Side-chain replacements in a minibinder against a DUF1653 domain

The binder covers a surface formed mainly by β-strands and their adjoining loops on the target, a DUF1653 domain-containing protein from Bacillota. It is a 72-residue minibinder that faces this surface with an edge strand and its helices.

Target sequence: MRKEKEKRLEEEKEKWKSLVGKFFHSFDEEGYVQSQGVVLSSLGNGYYVVQYFEWLTGSPCRVSVVHIGEMVARKWAFYESDDDMRYAFEYGFVKKRPLEAG

Starting binder sequence: MSITKEEALKLAGELLRKKGTIDIDLPSDPSDEDSDGVVYIYDDDDAVLRLPKPEVKEFIREFIEEAKKEMQ

Predicted structure:
Amino acid sequence: MRKEKEKRLEEEKEKWKSLVGKFFHSFDEEGYVQSQGVVLSSLGNGYYVVQYFEWLTGSPCRVSVVHIGEMVARKWAFYESDDDMRYAFEYGFVKKRPLEAG
Amino acid sequence: MSITKEEALKLAGELLRKKGTIDIDLPSDPSDEDSDGVVYIYDDDDAVLRLPKPEVKEFIREFIEEAKKEMQ
Repeated sequence: MRKEKEKRLEEEKEKWKSLVGKFFHSFDEEGYVQSQGVVLSSLGNGYYVVQYFEWLTGSPCRVSVVHIGEMVARKWAFYESDDDMRYAFEYGFVKKRPLEAG
Repeated sequence: MSITKEEALKLAGELLRKKGTIDIDLPSDPSDEDSDGVVYIYDDDDAVLRLPKPEVKEFIREFIEEAKKEMQ
């Protein structure tokens, strides 16, 4: 039936979007990791809805719409899972701004 | 300024259409189990929607659907 075909087509479109469901780090202008989050949805034309998480708690906080051009310009890093994102941060695969030593 | 959920969704959609981007700040206080969730929609005049914490996830889902309509 047409409704079920349309539903499955919509699900396939979301499944094939390369960024939806990926976790990420964003970076500031100096290349230090700035934010962490997950891509919730694609809006088309290179726009994505992303959910940010707080560093200490991992709690969801900001939701934004971000264009792929910004992600590319700021060299966002993408991961297949939350664990991969956290591993990259923990083991230094992304540049961390040092806390001021004094 | 406090606004309703319907007003917040409409505002978010209009800002996305006009500006091509929007930020929705969903701060929570994990130390206060009884606090409501708060939704901020940033523009020239900050708009505030207060929701029970369980309803904040539903608001995000509704926003995504509204944003999809605006970007068609």

All structures and effects here are computed rather than measured, with each effect obtained by comparing how favorably modelled interfaces are rated. Every variant is built on the baseline, meaning the best design so far, and is compared with it. Replacements always refer to the binder.

(1) The replacements A67E and K68R, both in the second helix, come out behind in the prediction. In the baseline, Ala67 rests against target Leu43, while Lys68 only grazes target Ser41, Ser42 and Leu43. The variant cannot be placed on the target with confidence, so its contacts are unknown. A carboxylate beside the leucine is a plausible cost, although the two changes are not separated.

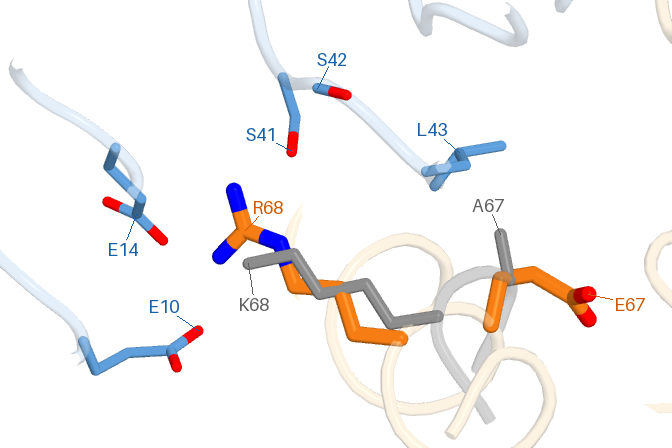
A67E and K68R overlaid on the baseline pose near target Ser41, Ser42 and Leu43, with old side chains in gray, new ones in orange and target residues in blue. Throughout, dashed lines are the polar contacts of just the one model drawn; the text goes by what most predictions agree on, which may be fewer bonds.

(2) Together, L16F, D25S and F63Q are predicted to diminish binding greatly. Leu16 in the first helix and Phe63 in the second both lie against target Val65, and Phe63 also meets target Val49. Asp25, in the edge strand, has only marginal contact with target Cys61 and Arg62. No reliable pose emerges. Enlarging one nonpolar side chain while making another polar may disrupt the cluster around Val65, but no single replacement can be blamed.

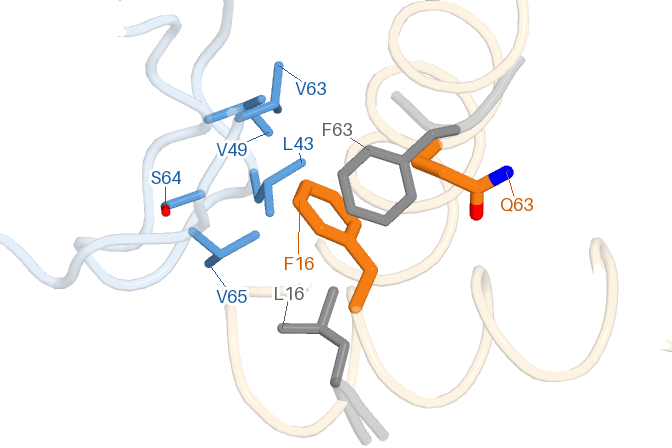
L16F and F63Q overlaid on the baseline pose near target Val49, Val63 and Val65.

(3) I22V, in the edge strand, comes out ahead in the prediction. Ile22 pairs with target Val65 through the backbone and also leans its side chain on it. Val22 keeps the pairing, gives up the side-chain contact and adds a hydrogen bond from its backbone to target Ser64. Valine is β-branched like isoleucine but one carbon smaller, which may let the strands settle together more closely. I22V enters the baseline, in which Asp25 now forms a salt bridge with target Arg62.

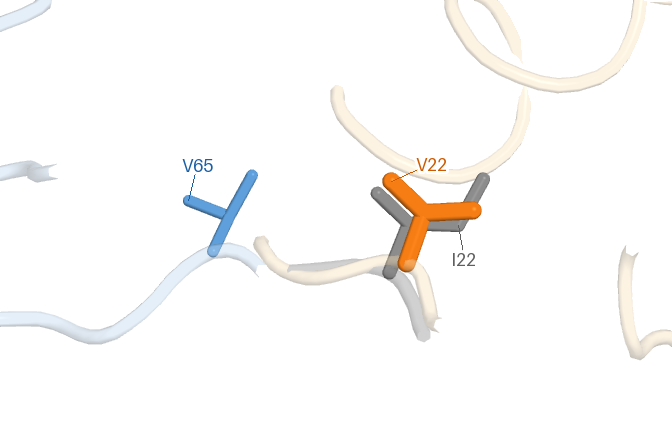
I22V beside target Val65.

(4) Combining D25N, L26F and I60M puts the variant far behind in the prediction. Neutral Asn25 loses the salt bridge to target Arg62. Phe26, in the loop after the strand, keeps the backbone bond to target Cys61, but its side chain lies on target Val63 instead of Cys61. Met60, in the second helix, touches Val63 as Ile60 does. Elsewhere, binder Ile64 loses target Leu40 and Val49, while Lys68 gains target Leu43. Crowding around Val63 may be shifting the helix.

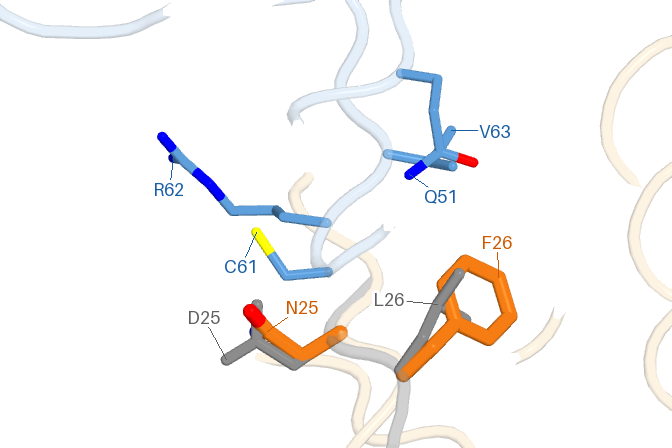
L26F and D25N near target Gln51, Cys61, Arg62 and Val63.

(5) A large drop in predicted binding follows I24K. Ile24 sits in the edge strand and pairs with target Val63 through the backbone, whereas the lysine variant has no dependable placement. Lysine can make the same backbone bond, so the likely problem is its charge, which is costly in a sheltered position beside a valine.

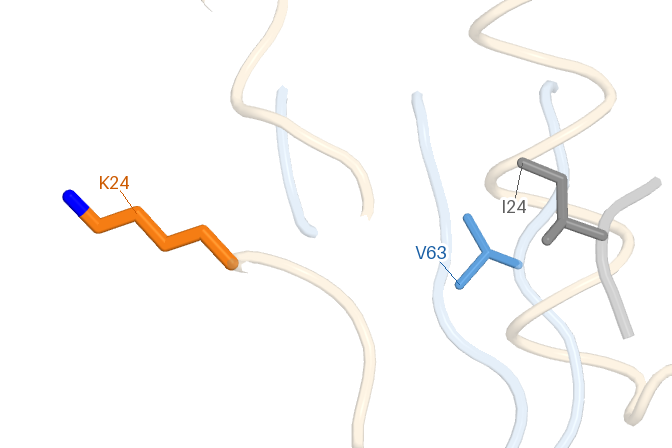
I24K overlaid on the baseline pose beside target Val63.

(6) L16P is predicted to diminish binding sharply. The baseline leucine reaches from the first helix to target Val65, and with proline the arrangement of the complex becomes uncertain. Proline is shorter and lacks the amide hydrogen that a helix uses, so it probably both removes the contact and distorts the helix.

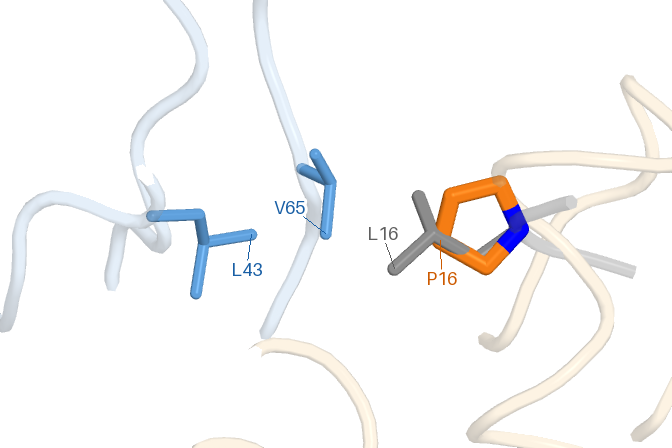
L16P overlaid on the baseline pose near target Leu43 and Val65.

(7) With V22A, D23M and L26I, the variant falls far behind in the prediction. Ala22 still pairs with target Val65 but loses the bond to target Ser64. Met23 lies against target Arg62 as Asp23 does, yet lacks the aspartate's hydrogen bond to Ser64. Ile26 reproduces the leucine's contacts with target Cys61. Binder Phe63 also loses target Val49, while Lys68 gains target Leu43. The missing bonds to Ser64 are a reasonable explanation, though the replacements are not tested apart.

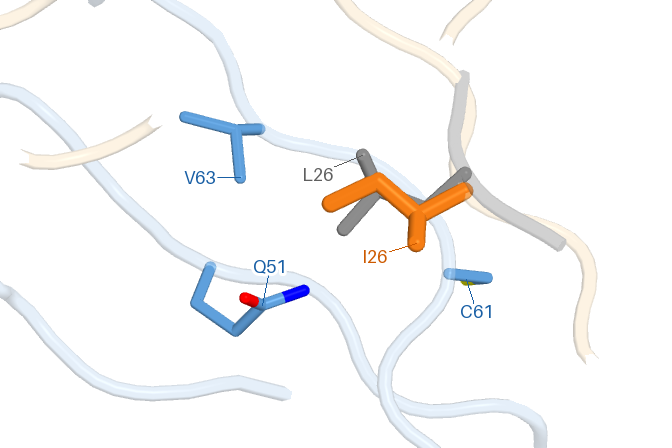
L26I near target Gln51, Cys61 and Val63.

(8) I24Q comes out far behind in the prediction. Where Ile24 pairs with target Val63, the glutamine variant yields no trustworthy pose. Glutamine is uncharged, so charge alone cannot account for both this result and the lysine one. The position appears to need a nonpolar side chain, perhaps to support the strand against the binder's own core.

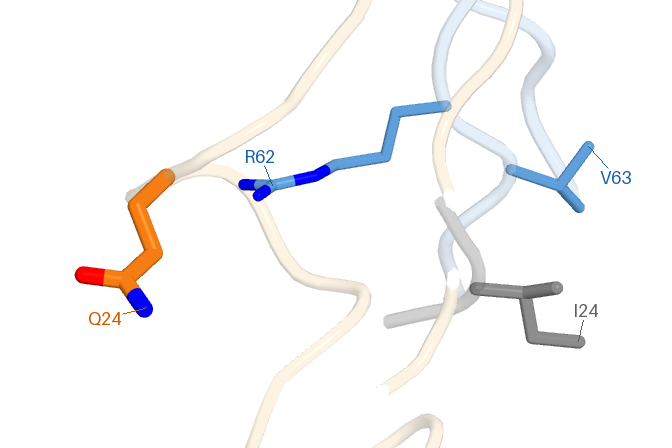
I24Q overlaid on the baseline pose near target Arg62 and Val63.

(9) The pair V22L and D25N is predicted to diminish binding substantially. Leu22 retains the backbone pairing with target Val65 but not the bond to target Ser64. Asn25 rests against target Arg62 without the salt bridge, and either loss could matter. Among isoleucine, alanine, leucine and valine at position 22, only valine shows the Ser64 bond, which suggests a narrow preference in size and shape.

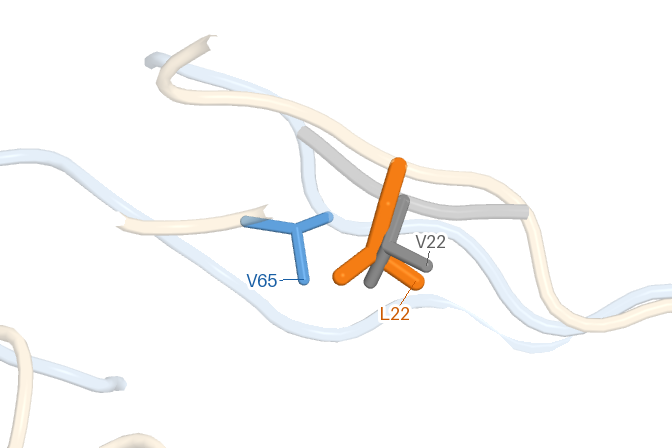
V22L beside target Val65.

(10) For I60Y, the prediction puts the variant far behind the baseline. Ile60 makes a compact nonpolar contact from the second helix to target Val63, while the tyrosine variant cannot be positioned reliably. A large, rigid ring ending in a hydroxyl probably does not fit the space that the isoleucine fills.

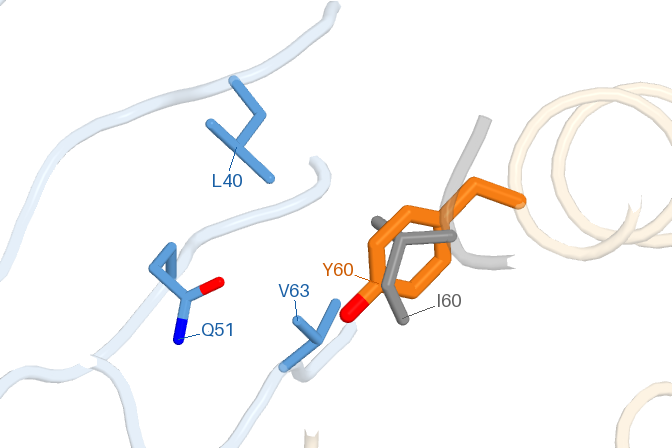
I60Y near target Leu40, Gln51 and Val63.

(11) G20D, L26W and S28V, all in loops flanking the edge strand, are predicted to diminish binding severely. In the baseline, Gly20 brushes target Tyr47 and Val65, Leu26 holds target Cys61 by backbone and side chain, and Ser28 skims target Glu54 and Ser59. The variant's pose is uncertain. Tryptophan may be too bulky, or the first loop may need the flexibility of glycine, and the combination does not distinguish these causes.

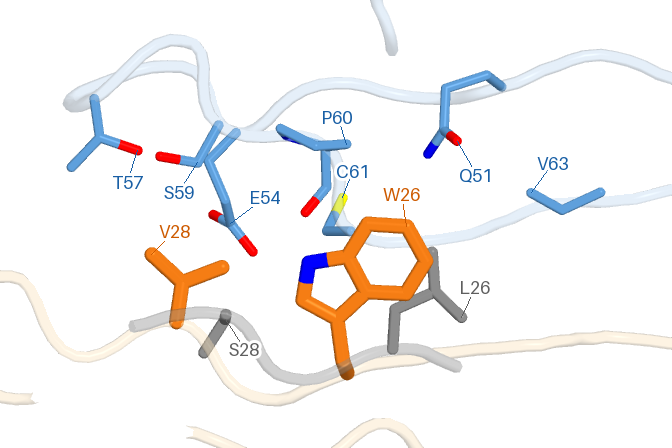
L26W and S28V near target Gln51, Glu54, Ser59, Pro60, Cys61 and Val63.

(12) S28H leaves predicted binding essentially unchanged. Ser28 has only glancing contact with target Glu54 and Ser59, and His28 has similarly faint contact with Glu54. This loop position seems peripheral enough to accept a larger polar side chain without gaining from it. The baseline keeps serine.

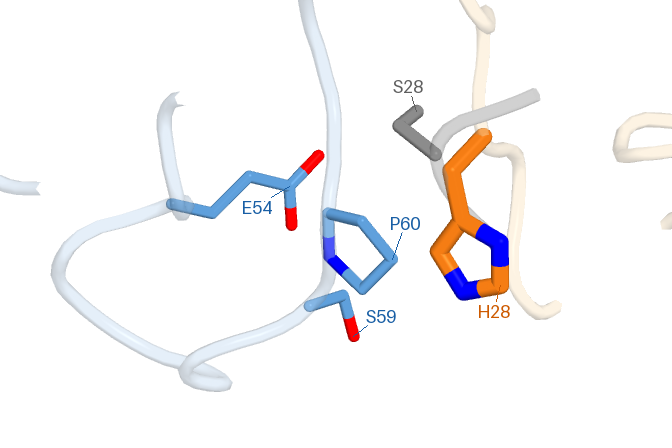
S28H near target Glu54, Ser59 and Pro60.

(13) The variant carrying S28V and M71F comes out behind in the prediction. Val28 exchanges the serine's faint contacts for an equally faint one with target Pro60. Phe71, at the end of the second helix, lies against target Leu43 and Tyr47 just as Met71 does. These contacts do not explain the decline.

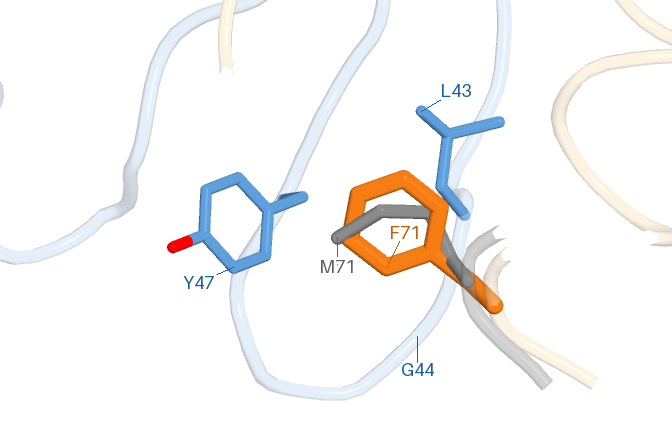
M71F near target Leu43, Gly44 and Tyr47.

(14) Predicted binding diminishes greatly with I64H and K68V. Binder Ile64 covers target Leu40, Ser41 and Val49 from the second helix, whereas Lys68 only skirts the site. The variant gives no credible pose. A polar imidazole is probably a poor match for this largely nonpolar patch, though valine's weak helix preference could also contribute.

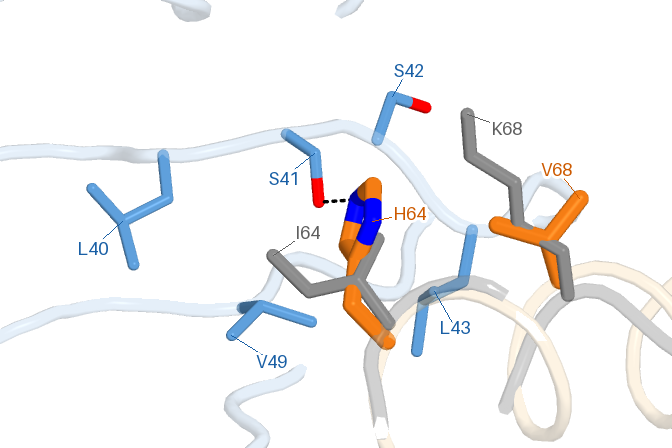
I64H and K68V near target Leu40, Ser41, Ser42, Leu43 and Val49.

(15) D25R and L26Q together are predicted to boost binding. Arg25 gives up the salt bridge with target Arg62 and makes only slight contact with it and with target Cys61. Gln26 keeps the leucine's backbone bond and side-chain contact with Cys61, and adds hydrogen bonds to target Gln51 and the backbone of Arg62. An amide can both donate and accept hydrogen bonds, which suits this polar end of the site. Gln26 is thus the likelier source of the gain, although it is not tested alone, and the Asp25 salt bridge appears dispensable in this setting. Both replacements join the baseline.

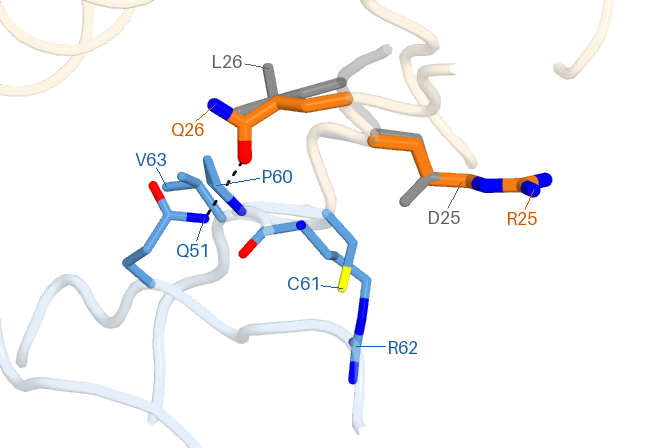
L26Q and D25R near target Gln51, Cys61 and Arg62.

(16) I24F comes out behind in the prediction. Phe24 keeps the backbone pairing with target Val63 and adds a side-chain contact to it. However, Val22 loses its bond to target Ser64, Gln26 loses its bond to the backbone of target Arg62, and Phe63 loses target Val49. Unlike the polar replacements here, phenylalanine preserves a defined pose, but its bulk seems to push neighboring contacts apart.

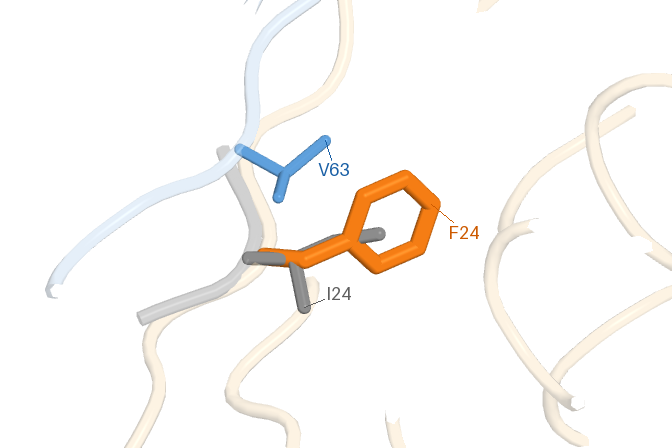
I24F beside target Val63.

(17) K5R, K10E and Y40I move the design ahead in the prediction. Binder positions 5 and 10 are in the first helix and position 40 is in the second strand. None has a consistent contact with the target before or after, so the interface contacts do not explain the gain. An indirect effect on the binder's fold or charge is possible. All three are carried into the baseline.

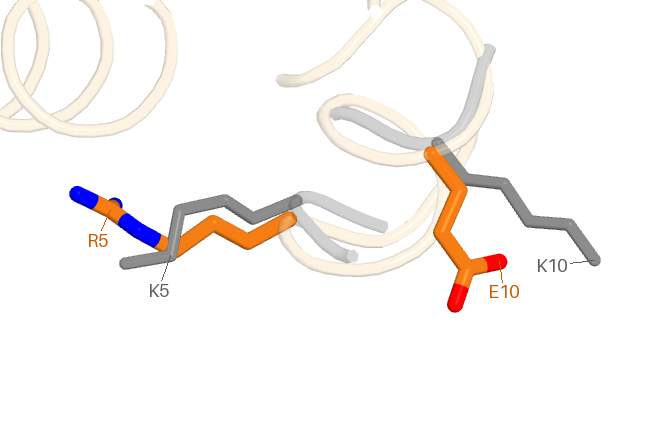
K5R and K10E, with no target residue close enough to be drawn.

(18) On its own, M71F is predicted to diminish binding. Methionine and phenylalanine again both meet target Leu43 and Tyr47, so the contacts offer no clear cause. The flexible methionine may conform to them better than a rigid ring does. The result suggests that M71F also contributed to the decline in variant 13.

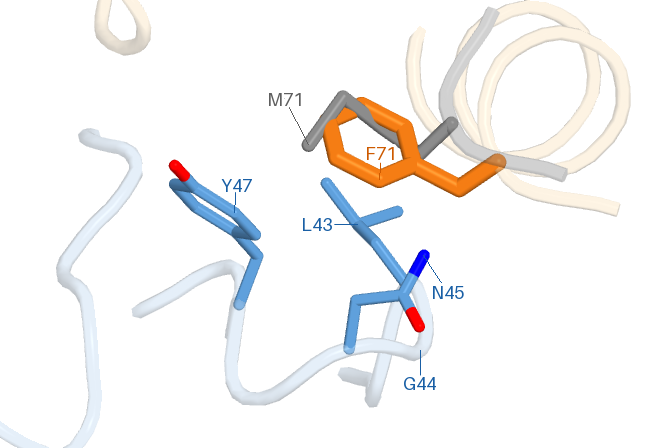
M71F near target Leu43, Gly44, Asn45 and Tyr47.

(19) I60M alone falls behind in the prediction. Met60 retains the contact with target Val63, but binder Ile64, one helical turn away, loses target Leu40 and Ser41. Ile64 also loses Leu40 in variant 4, which contains the same replacement. Together with the tyrosine result, this suggests that a compact side chain at position 60 lets the helix seat properly.

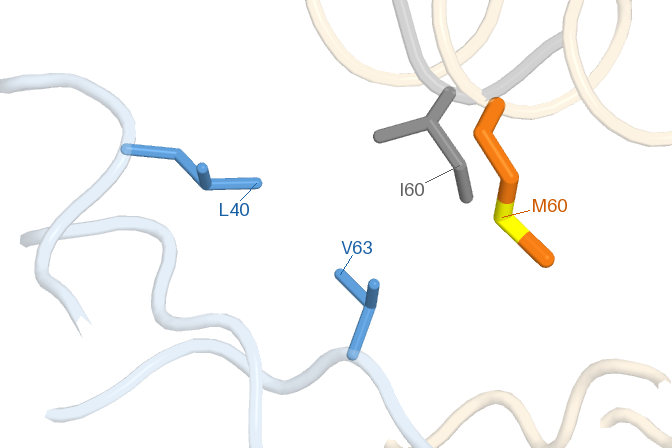
I60M near target Leu40 and Val63.

The best design overall is variant 17, which carries K5R, K10E, I22V, D25R, L26Q and Y40I. It comes out far ahead of the starting design in the prediction, and its interface is modelled with confidence. In this model, Asp23 forms a salt bridge with target Arg62, and Arg25 lies against the same residue.

Final binder sequence: MSITREEALELAGELLRKKGTVDIRQPSDPSDEDSDGVVIIYDDDDAVLRLPKPEVKEFIREFIEEAKKEMQ

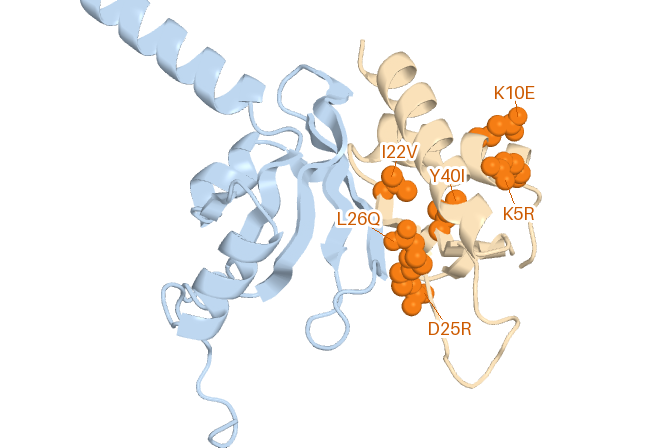
The whole final complex, with the target in pale blue, the binder in pale orange and side chains that differ from the start as orange spheres.

The predictions favor a binder whose edge strand runs along target Cys61 to Val65, held by hydrogen bonds from binder positions 21 to 24 and 26. They favor small, branched valine at 22 and nonpolar isoleucine at 24. Aspartate at 23 engages target Arg62 and Ser64, and glutamine at 26, tested together with arginine at 25, reaches target Gln51 and the Arg62 backbone.

Beside the strand, the predictions favor keeping a closely fitted nonpolar face on the helices. Binder Leu16 and Phe63 cover target Val65, Ile60 covers Val63, Ile64 covers Leu40, Ser41 and Val49, and Ala67 and Met71 cover Leu43, with Met71 also meeting Tyr47. Single replacements argue against polar side chains at 24, aromatic rings at 24, 60 and 71, methionine at 60 and proline at 16. Combined replacements suggest, less firmly, avoiding polar or charged groups at 63, 64 and 67 and aromatic rings at 26.